Target, a bacterial DNA binding HTH domain-containing protein: MPPIAKDRIERAARIYASNHDAGSALGIAPGSFSRLCRRYGIETPQARKRRQRSEWTQDHFSLHNREEQ

Starting nanobody, numbered sequentially along the chain: QVQLVESGGGLVQAGGSLRLSCAVSGRTLSIDAVGWFRQAPGKEREFVAGIFTDDGEIYVADSAKGRFTISRDNAKNSVYLQMDSLKPEDTALYYCAARGVGVVGPYYDPSAYNYWGQGTQVTVSS

All structures and outcomes here are computed predictions, and none has been confirmed by experiment.

## Design 1: positions 27, 32 and 54

The binder took three mutations: R to K at position 27, D to H at 32 and D to L at 54. In CDR1, R27 had grazed target Q58, and D32 had formed a salt bridge with target R50. In CDR2, D54 had paired with target R38 and rested against target Q46.

Predicted binding was greatly reduced from that of the starting design, and the binder could not be placed reliably. Removing two carboxylates that faced arginines was the likely cause, though their separate costs were unknown.

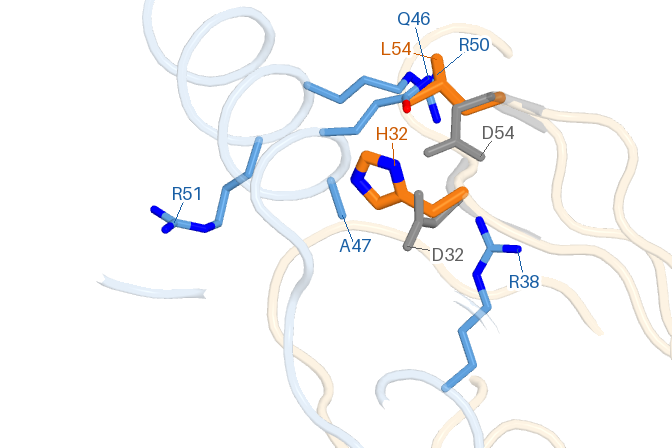
D to L at 54 and D to H at 32 are laid onto the earlier pose near target R38, Q46 and R50, with old side chains gray, new ones orange and target residues blue. Here and below, any dashes link polar atoms that lie close in one sampled model; the discussion ignores those that don't recur across predictions.

## Design 2: position 104

The only mutation was V to L at position 104 in CDR3, where valine had lightly touched G41 in a target loop.

Predicted binding was essentially unchanged, so the starting design remained the running best. Leucine reached target E43 as well as G41, but both contacts were apparently too faint to matter.

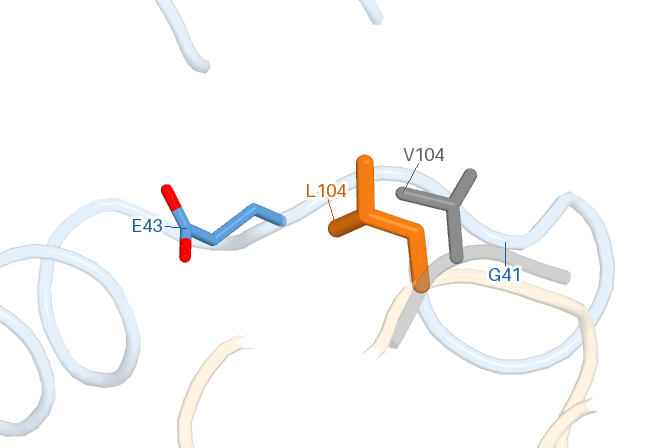
V to L at 104 is shown beside target G41 and E43.

## Design 3: positions 52, 59 and 106

This design combined F to L at position 52, Y to S at 59 and P to K at 106. Both CDR2 rings had lain against R38 on a target helix, with Y59 also hydrogen bonding to it and contacting target R35. Binder P106 had sat against target G41.

The combination was computed to be strongly unfavorable, and no dependable pose emerged. Aromatic rings offer a broad surface to an arginine side chain, which leucine and serine probably could not replace. The lysine also brought positive charge toward an already basic site.

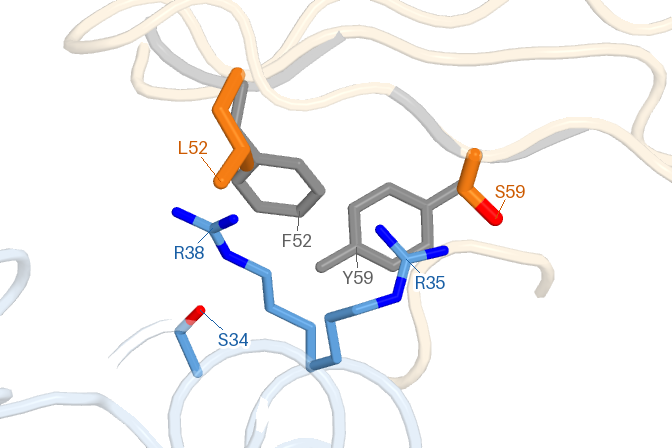
Y to S at 59 and F to L at 52 are laid onto the earlier pose near target R35 and R38.

## Design 4: positions 55, 105 and 106

The mutations were D to E at position 55, G to S at 105 and P to A at 106. Binder D55 had made a salt bridge with target R38. In CDR3, G105 had skimmed target R38 and G41, while P106 had leaned on the latter.

The variant was predicted to bind far more weakly, and its placement was uncertain. Glutamate kept the charge but may have mispositioned it, and replacing a glycine and a proline together may have reshaped CDR3.

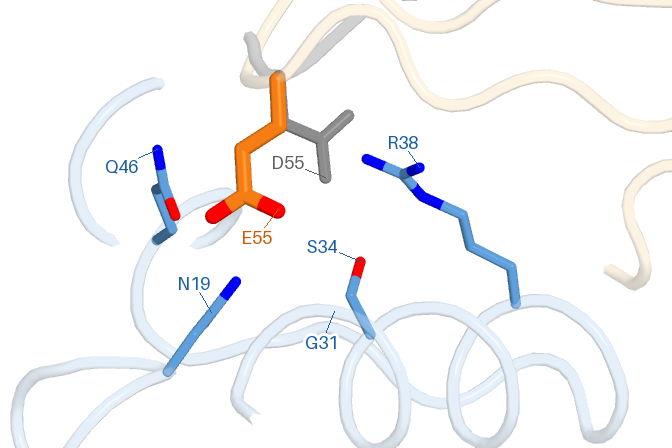
D to E at 55 is shown with target S34, R38 and Q46.

## Design 5: positions 54, 104 and 106

Here D to Y at position 54 came with V to H at 104 and P to A at 106. The aspartate had engaged target R38 by a salt bridge and Q46 by packing. The valine and proline had both met target G41, the valine only lightly.

Predicted binding fell sharply, leaving no trustworthy pose. The lost acid was a plausible cause, as in design 1, but so was the lost proline, as in designs 3 and 4.

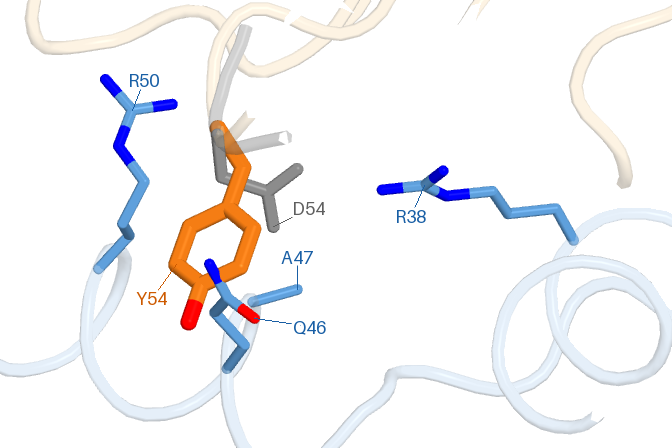
D to Y at 54 is laid onto the earlier pose near target R38, Q46 and R50.

## Design 6: position 101

A single CDR3 mutation, V to L at position 101, lengthened a side chain that had rested against R50 and R51 on a target helix.

Predicted binding was improved, and this design became the running best. Leucine contacted the same two arginines. The stem of an arginine is nonpolar, and the longer leucine probably fitted those stems more closely than valine had.

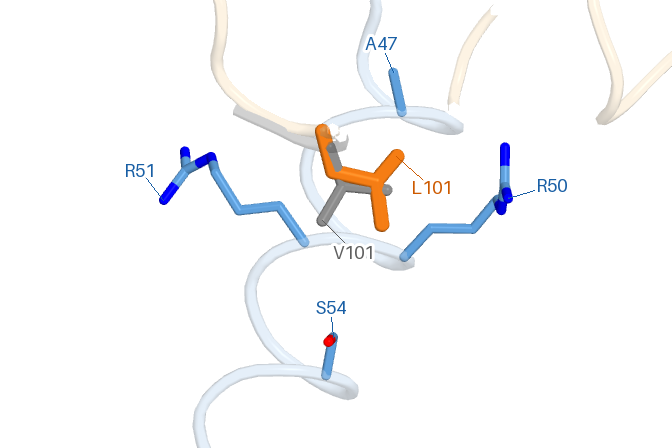
V to L at 101 is shown with target R50 and R51.

## Design 7: positions 55 and 101

The new running best received D to G at position 55 and L to Q at 101. The aspartate had been paired with target R38, and the leucine had lain across target R50 and R51.

Together they were predicted to destabilize the complex severely. No reliable structure resulted, but the chemistry suggested damage in two places: glycine could make no salt bridge, and glutamine put a polar amide where a nonpolar side chain had served well.

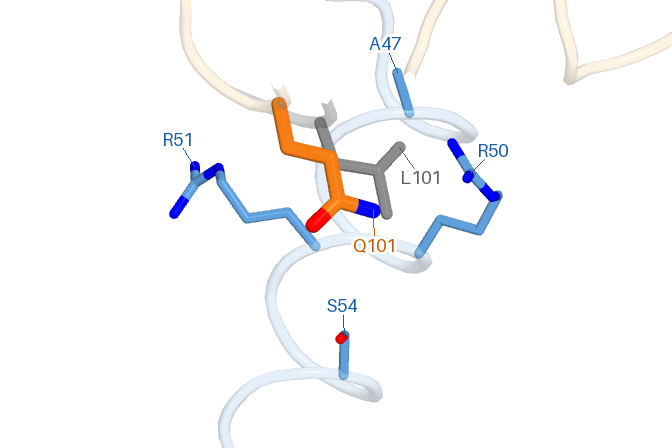
L to Q at 101 is shown with target R50 and R51.

## Design 8: positions 55 and 105

D to T at position 55 was paired with G to Y at 105. Binder D55 had supplied a salt bridge to target R38, while G105 had only brushed target R38 and G41.

Predicted binding was much weaker than for the running best, with no well-defined pose. Threonine lacked the charge for the bridge, and tyrosine may have crowded the loop or disfavored a backbone shape open to glycine.

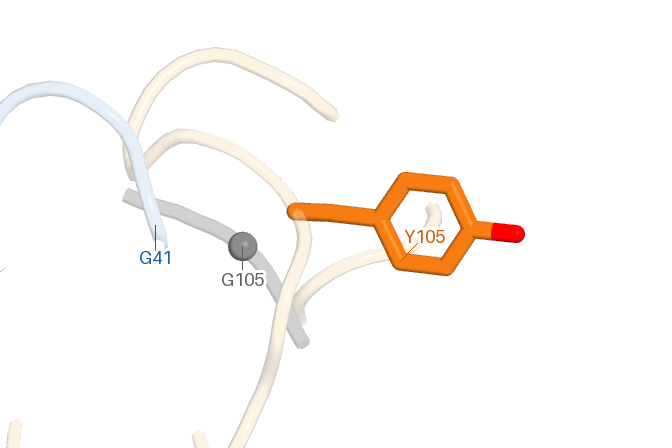
G to Y at 105 is shown near target G41.

## Design 9: positions 53, 57 and 102

This design carried T to Y at position 53, E to Q at 57 and G to Y at 102. In CDR2, T53 had hydrogen bonded to target R50, and E57 had formed a salt bridge with target R35. In CDR3, G102 had grazed target E43 and R51.

The set was computed to be unfavorable, and the binder docked differently. Its Y53 found no consistent partner, Q57 only skimmed target P3 and R39, and Y102 settled against target R38. Two bulky rings and a neutralized acid probably made the original fit hard to keep.

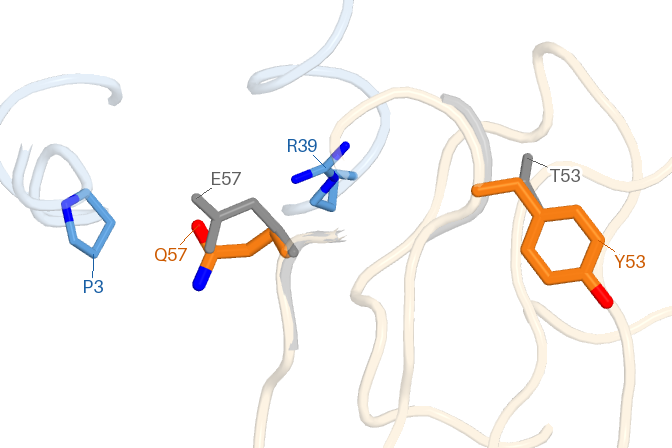
E to Q at 57 and T to Y at 53 are shown with target P3 and R39, with the old binder laid onto the new pose.

## Design 10: positions 32, 52 and 58

The mutations were D to E at position 32, F to M at 52 and I to V at 58. The aspartate had paired with target R50, the phenylalanine had pressed against target R38, and the isoleucine had made marginal contact with target R35.

Predicted binding was greatly reduced, and the binder had no dependable placement. Each mutation kept its residue's charge or nonpolar character, which suggested that shape mattered too, perhaps the flat ring at 52 or the short reach at 32.

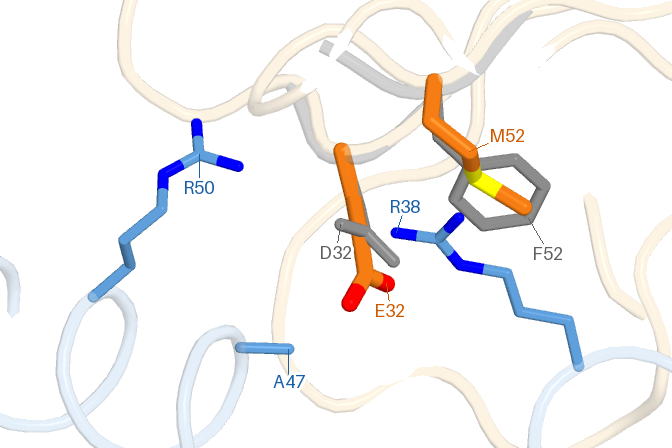
D to E at 32 and F to M at 52 are laid onto the earlier pose near target R38 and R50.

## Design 11: position 29

L to E at position 29 placed an acid in CDR1, where the leucine of the running best had lightly touched target R50.

The mutation was computed to be roughly neutral and was not kept. Glutamate touched that arginine just as lightly and formed no salt bridge, so merely adding an opposite charge nearby seemed insufficient.

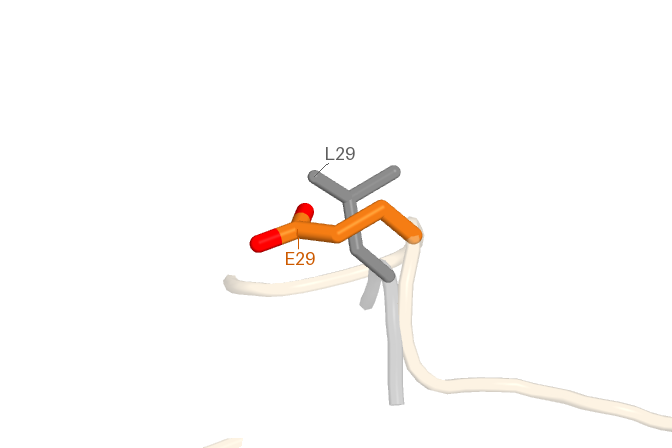
L to E at 29 is shown, with no target residue close enough to draw.

## Design 12: positions 57 and 58

Two CDR2 neighbors changed, E to D at position 57 and I to T at 58. Both had faced target R35, the glutamate in a salt bridge and the isoleucine in glancing contact.

This design was predicted to bind more tightly and became the running best, adding both mutations to L101. Binder D57 kept the salt bridge, and T58 made a backbone hydrogen bond to the same arginine. The shorter acid may have drawn this stretch closer to the target helix, although this design alone could not divide the credit.

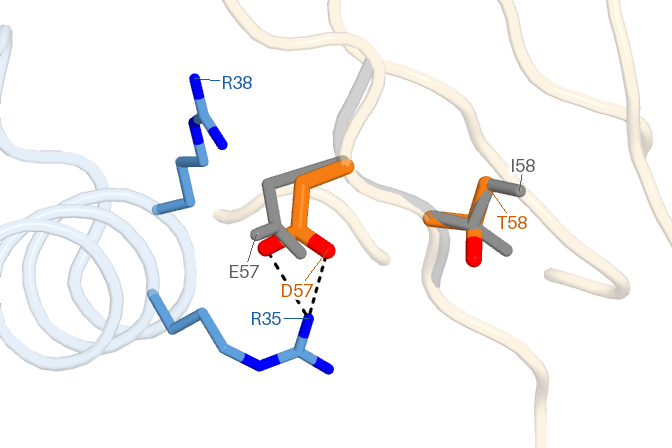
E to D at 57 and I to T at 58 are shown with target R35 and R38.

## Design 13: positions 54, 57 and 59

CDR2 received D to E at position 54, D to F at 57 and Y to S at 59. In the running best, D54 had rested on target Q46 and D57 had paired with target R35. Binder Y59 had contacted target R35 and R38, hydrogen bonding to the latter.

A large loss of predicted binding followed, with no credible pose. Removing both the acid and the ring beside target R35 was a likely reason, and any effect of the longer acid at 54 was hidden.

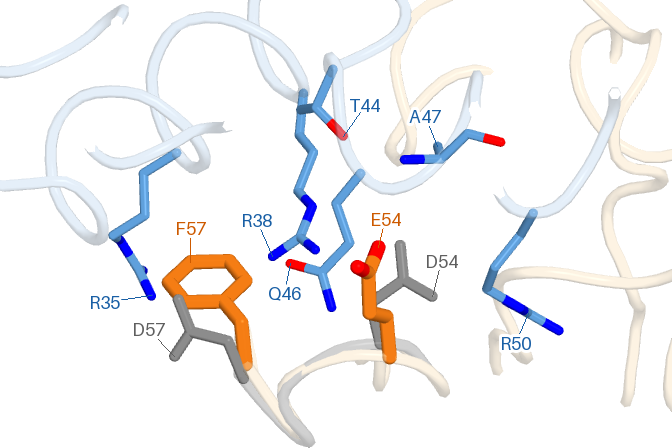
D to E at 54 and D to F at 57 are laid onto the earlier pose near target R35, R38 and Q46.

## Design 14: position 57

D to E at position 57 restored the original acid while leaving binder T58 in place. The aspartate had formed a salt bridge with target R35.

Predicted binding was reduced, so D57 stayed. Glutamate still made the bridge, which pointed to geometry as the difference. With one fewer methylene, aspartate probably held the arginine at a better distance or gave up less freedom on binding.

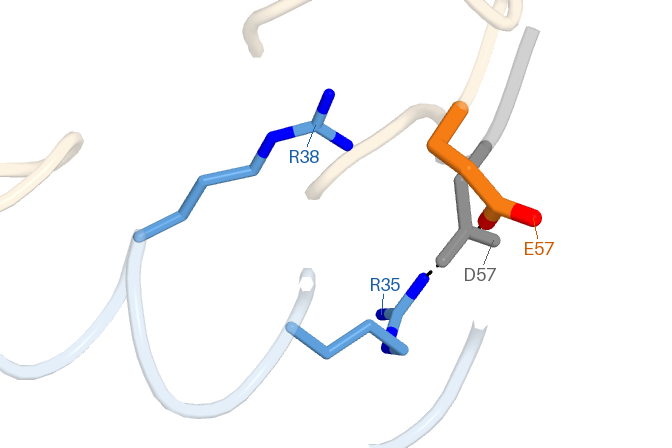
D to E at 57 is shown with target R35 and R38.

## Design 15: positions 29, 104 and 105

This design joined L to E at position 29, V to L at 104 and G to R at 105. In the running best, L29 had made a backbone hydrogen bond to target R50. Binder V104 had grazed target G41, and G105 had grazed target R38 and G41.

The three mutations were predicted to stabilize the complex, and all entered the running best. Binder E29 kept the backbone bond, L104 packed against target E43, and the unchanged P106 gained contact with target R39. Binder R105 made only the faint contacts that glycine had.

The mutations at 29 and 104 had each been neutral alone in earlier backgrounds. Arginine may therefore have adjusted CDR3 so that its neighbors packed better, but it was never tested alone, and the gain belonged to the combination.

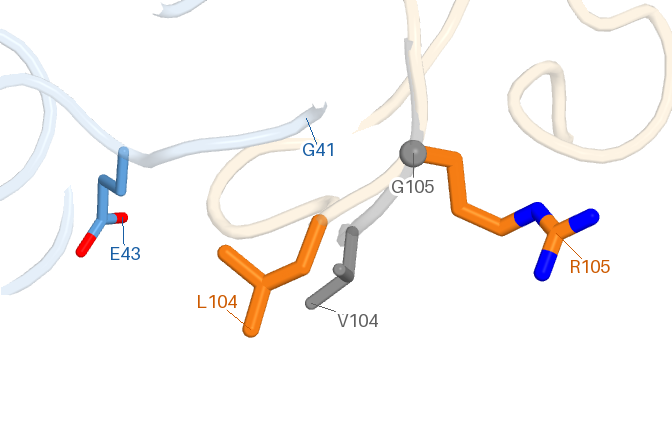
G to R at 105 and V to L at 104 are shown with target G41 and E43.

## Design 16: positions 52 and 108

F to Y at position 52 accompanied Y to R at 108. The phenylalanine had lain against target R38, and the CDR3 tyrosine had just reached target R39.

The pair was computed to be highly unfavorable, and the binder could not be positioned with confidence. The added hydroxyl may not have fitted beside target R38, or the new arginine may have repelled target R39 or unsettled CDR3.

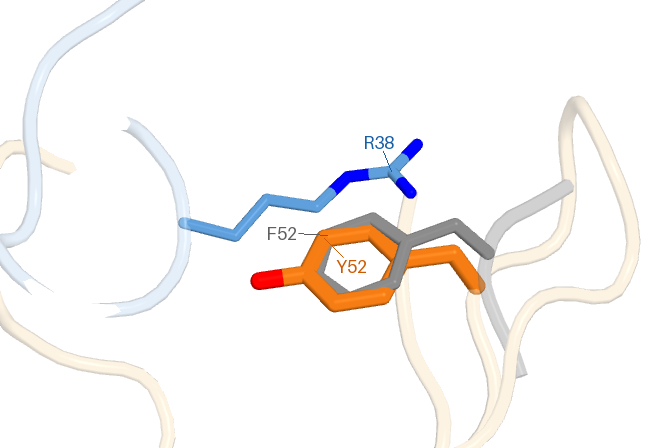
F to Y at 52 is shown beside target R38.

## Design 17: positions 31 and 102

The mutations were I to P at position 31 and G to F at 102. The isoleucine, in CDR1, had made a backbone hydrogen bond to target R50, and the glycine had skimmed target E43 and R51.

Predicted binding dropped steeply, and the pose shifted. Binder F102 met target R51, while binder P31, V2 and R27 gathered on target W56, with R27 also contacting target E55. The hydrogen bonds from binder positions 29, 31 and 53 to target R50 disappeared, as did the packing of L104 against target E43. Proline's constrained backbone or phenylalanine's bulk probably displaced the loops, and the new contacts did not compensate.

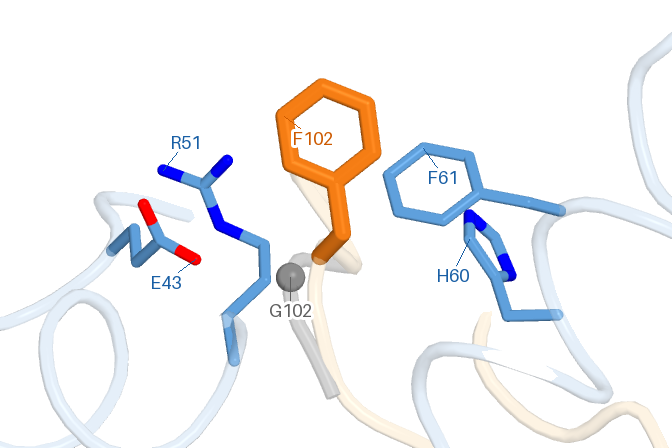
G to F at 102 is shown near target E43 and R51, with the old binder laid onto the new pose.

## Design 18: positions 53, 54 and 58

CDR2 took T to N at position 53, D to K at 54 and T to N at 58. Binder T53 had hydrogen bonded to target R50, D54 had paired with target R38, and T58 had made a backbone hydrogen bond to target R35.

The variant was predicted to bind much more weakly and gave no reliable pose. Reversing the charge beside target R38 was the most obvious suspect, although the asparagines could have contributed.

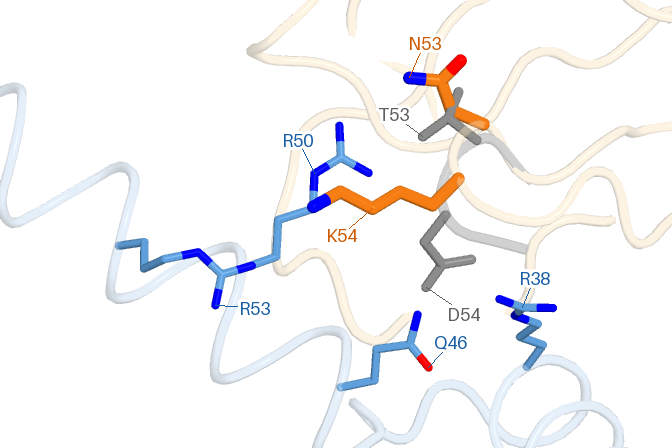
D to K at 54 and T to N at 53 are laid onto the earlier pose near target R38, Q46 and R50.

## Design 19: positions 57 and 59

D to N at position 57 was combined with Y to F at 59. The aspartate had formed a salt bridge with target R35, while the tyrosine had lain against target R35 and R38 and hydrogen bonded to R38.

Predicted binding was severely reduced, and the pose became uncertain. Both side chains kept nearly the same shape, so the missing charge, the missing hydroxyl or both probably accounted for the loss.

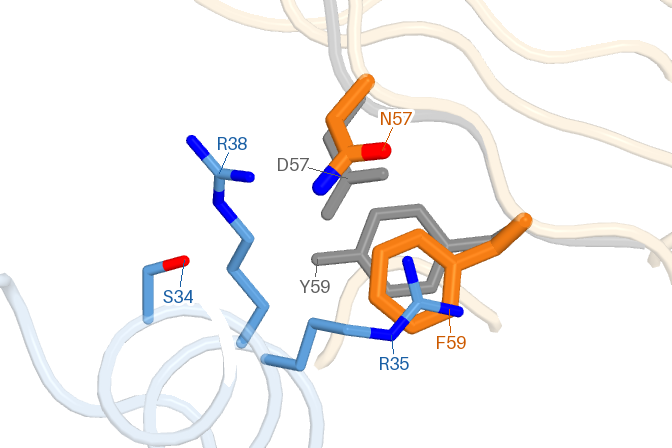
Y to F at 59 and D to N at 57 are laid onto the earlier pose near target S34, R35 and R38.

## The overall best

Design 15 was the overall best, with predicted binding far stronger than at the start and a confidently modelled interface. It carried L to E at position 29, E to D at 57, I to T at 58, V to L at both 101 and 104, and G to R at 105.

Final sequence: QVQLVESGGGLVQAGGSLRLSCAVSGRTESIDAVGWFRQAPGKEREFVAGIFTDDGDTYVADSAKGRFTISRDNAKNSVYLQMDSLKPEDTALYYCAARGLGVLRPYYDPSAYNYWGQGTQVTVSS

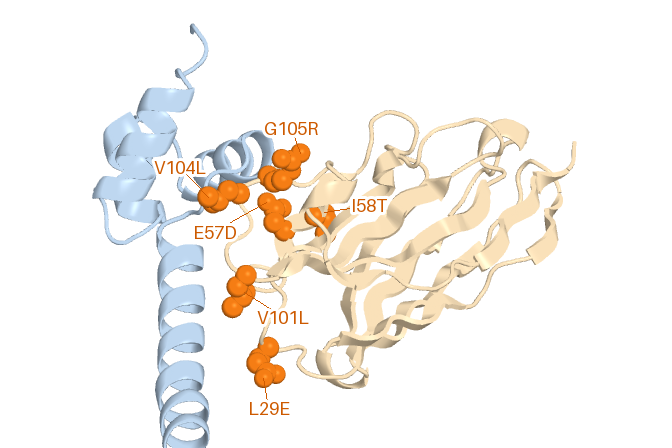
The whole final complex is shown with the target pale blue, the binder pale orange and the side chains that differ from the start as orange spheres.

## What this target wants from a binder

The predictions favored a binder that surrounded target R35, R38 and R50 with acids, rings and hydrogen bonds. In CDR2, that meant D54 and D55 paired with target R38, D57 paired with target R35, and F52 and Y59 packed alongside. Aspartate was preferred to glutamate at 57 in a direct comparison. Hydrogen bonds tied binder positions 29, 31 and 53 to target R50, 58 to target R35, and 107 to target R38.

In CDR3, the predictions favored nonpolar packing. Leucine did better than valine at 101, against target R50 and R51. Binder P106 and Y107 covered target R39, and L104 met target E43, bringing a gain only in the company of binder E29 and R105.

The predictions argued against removing the CDR2 acids, replacing F52 or Y59, or putting large rings at 102, and even chemically similar replacements were risky. These warnings came from designs with several mutations, so they marked sensitive regions without fixing the cost of any one change. The gains all came from adjusting the fit while keeping the acids and rings around target R35 and R38.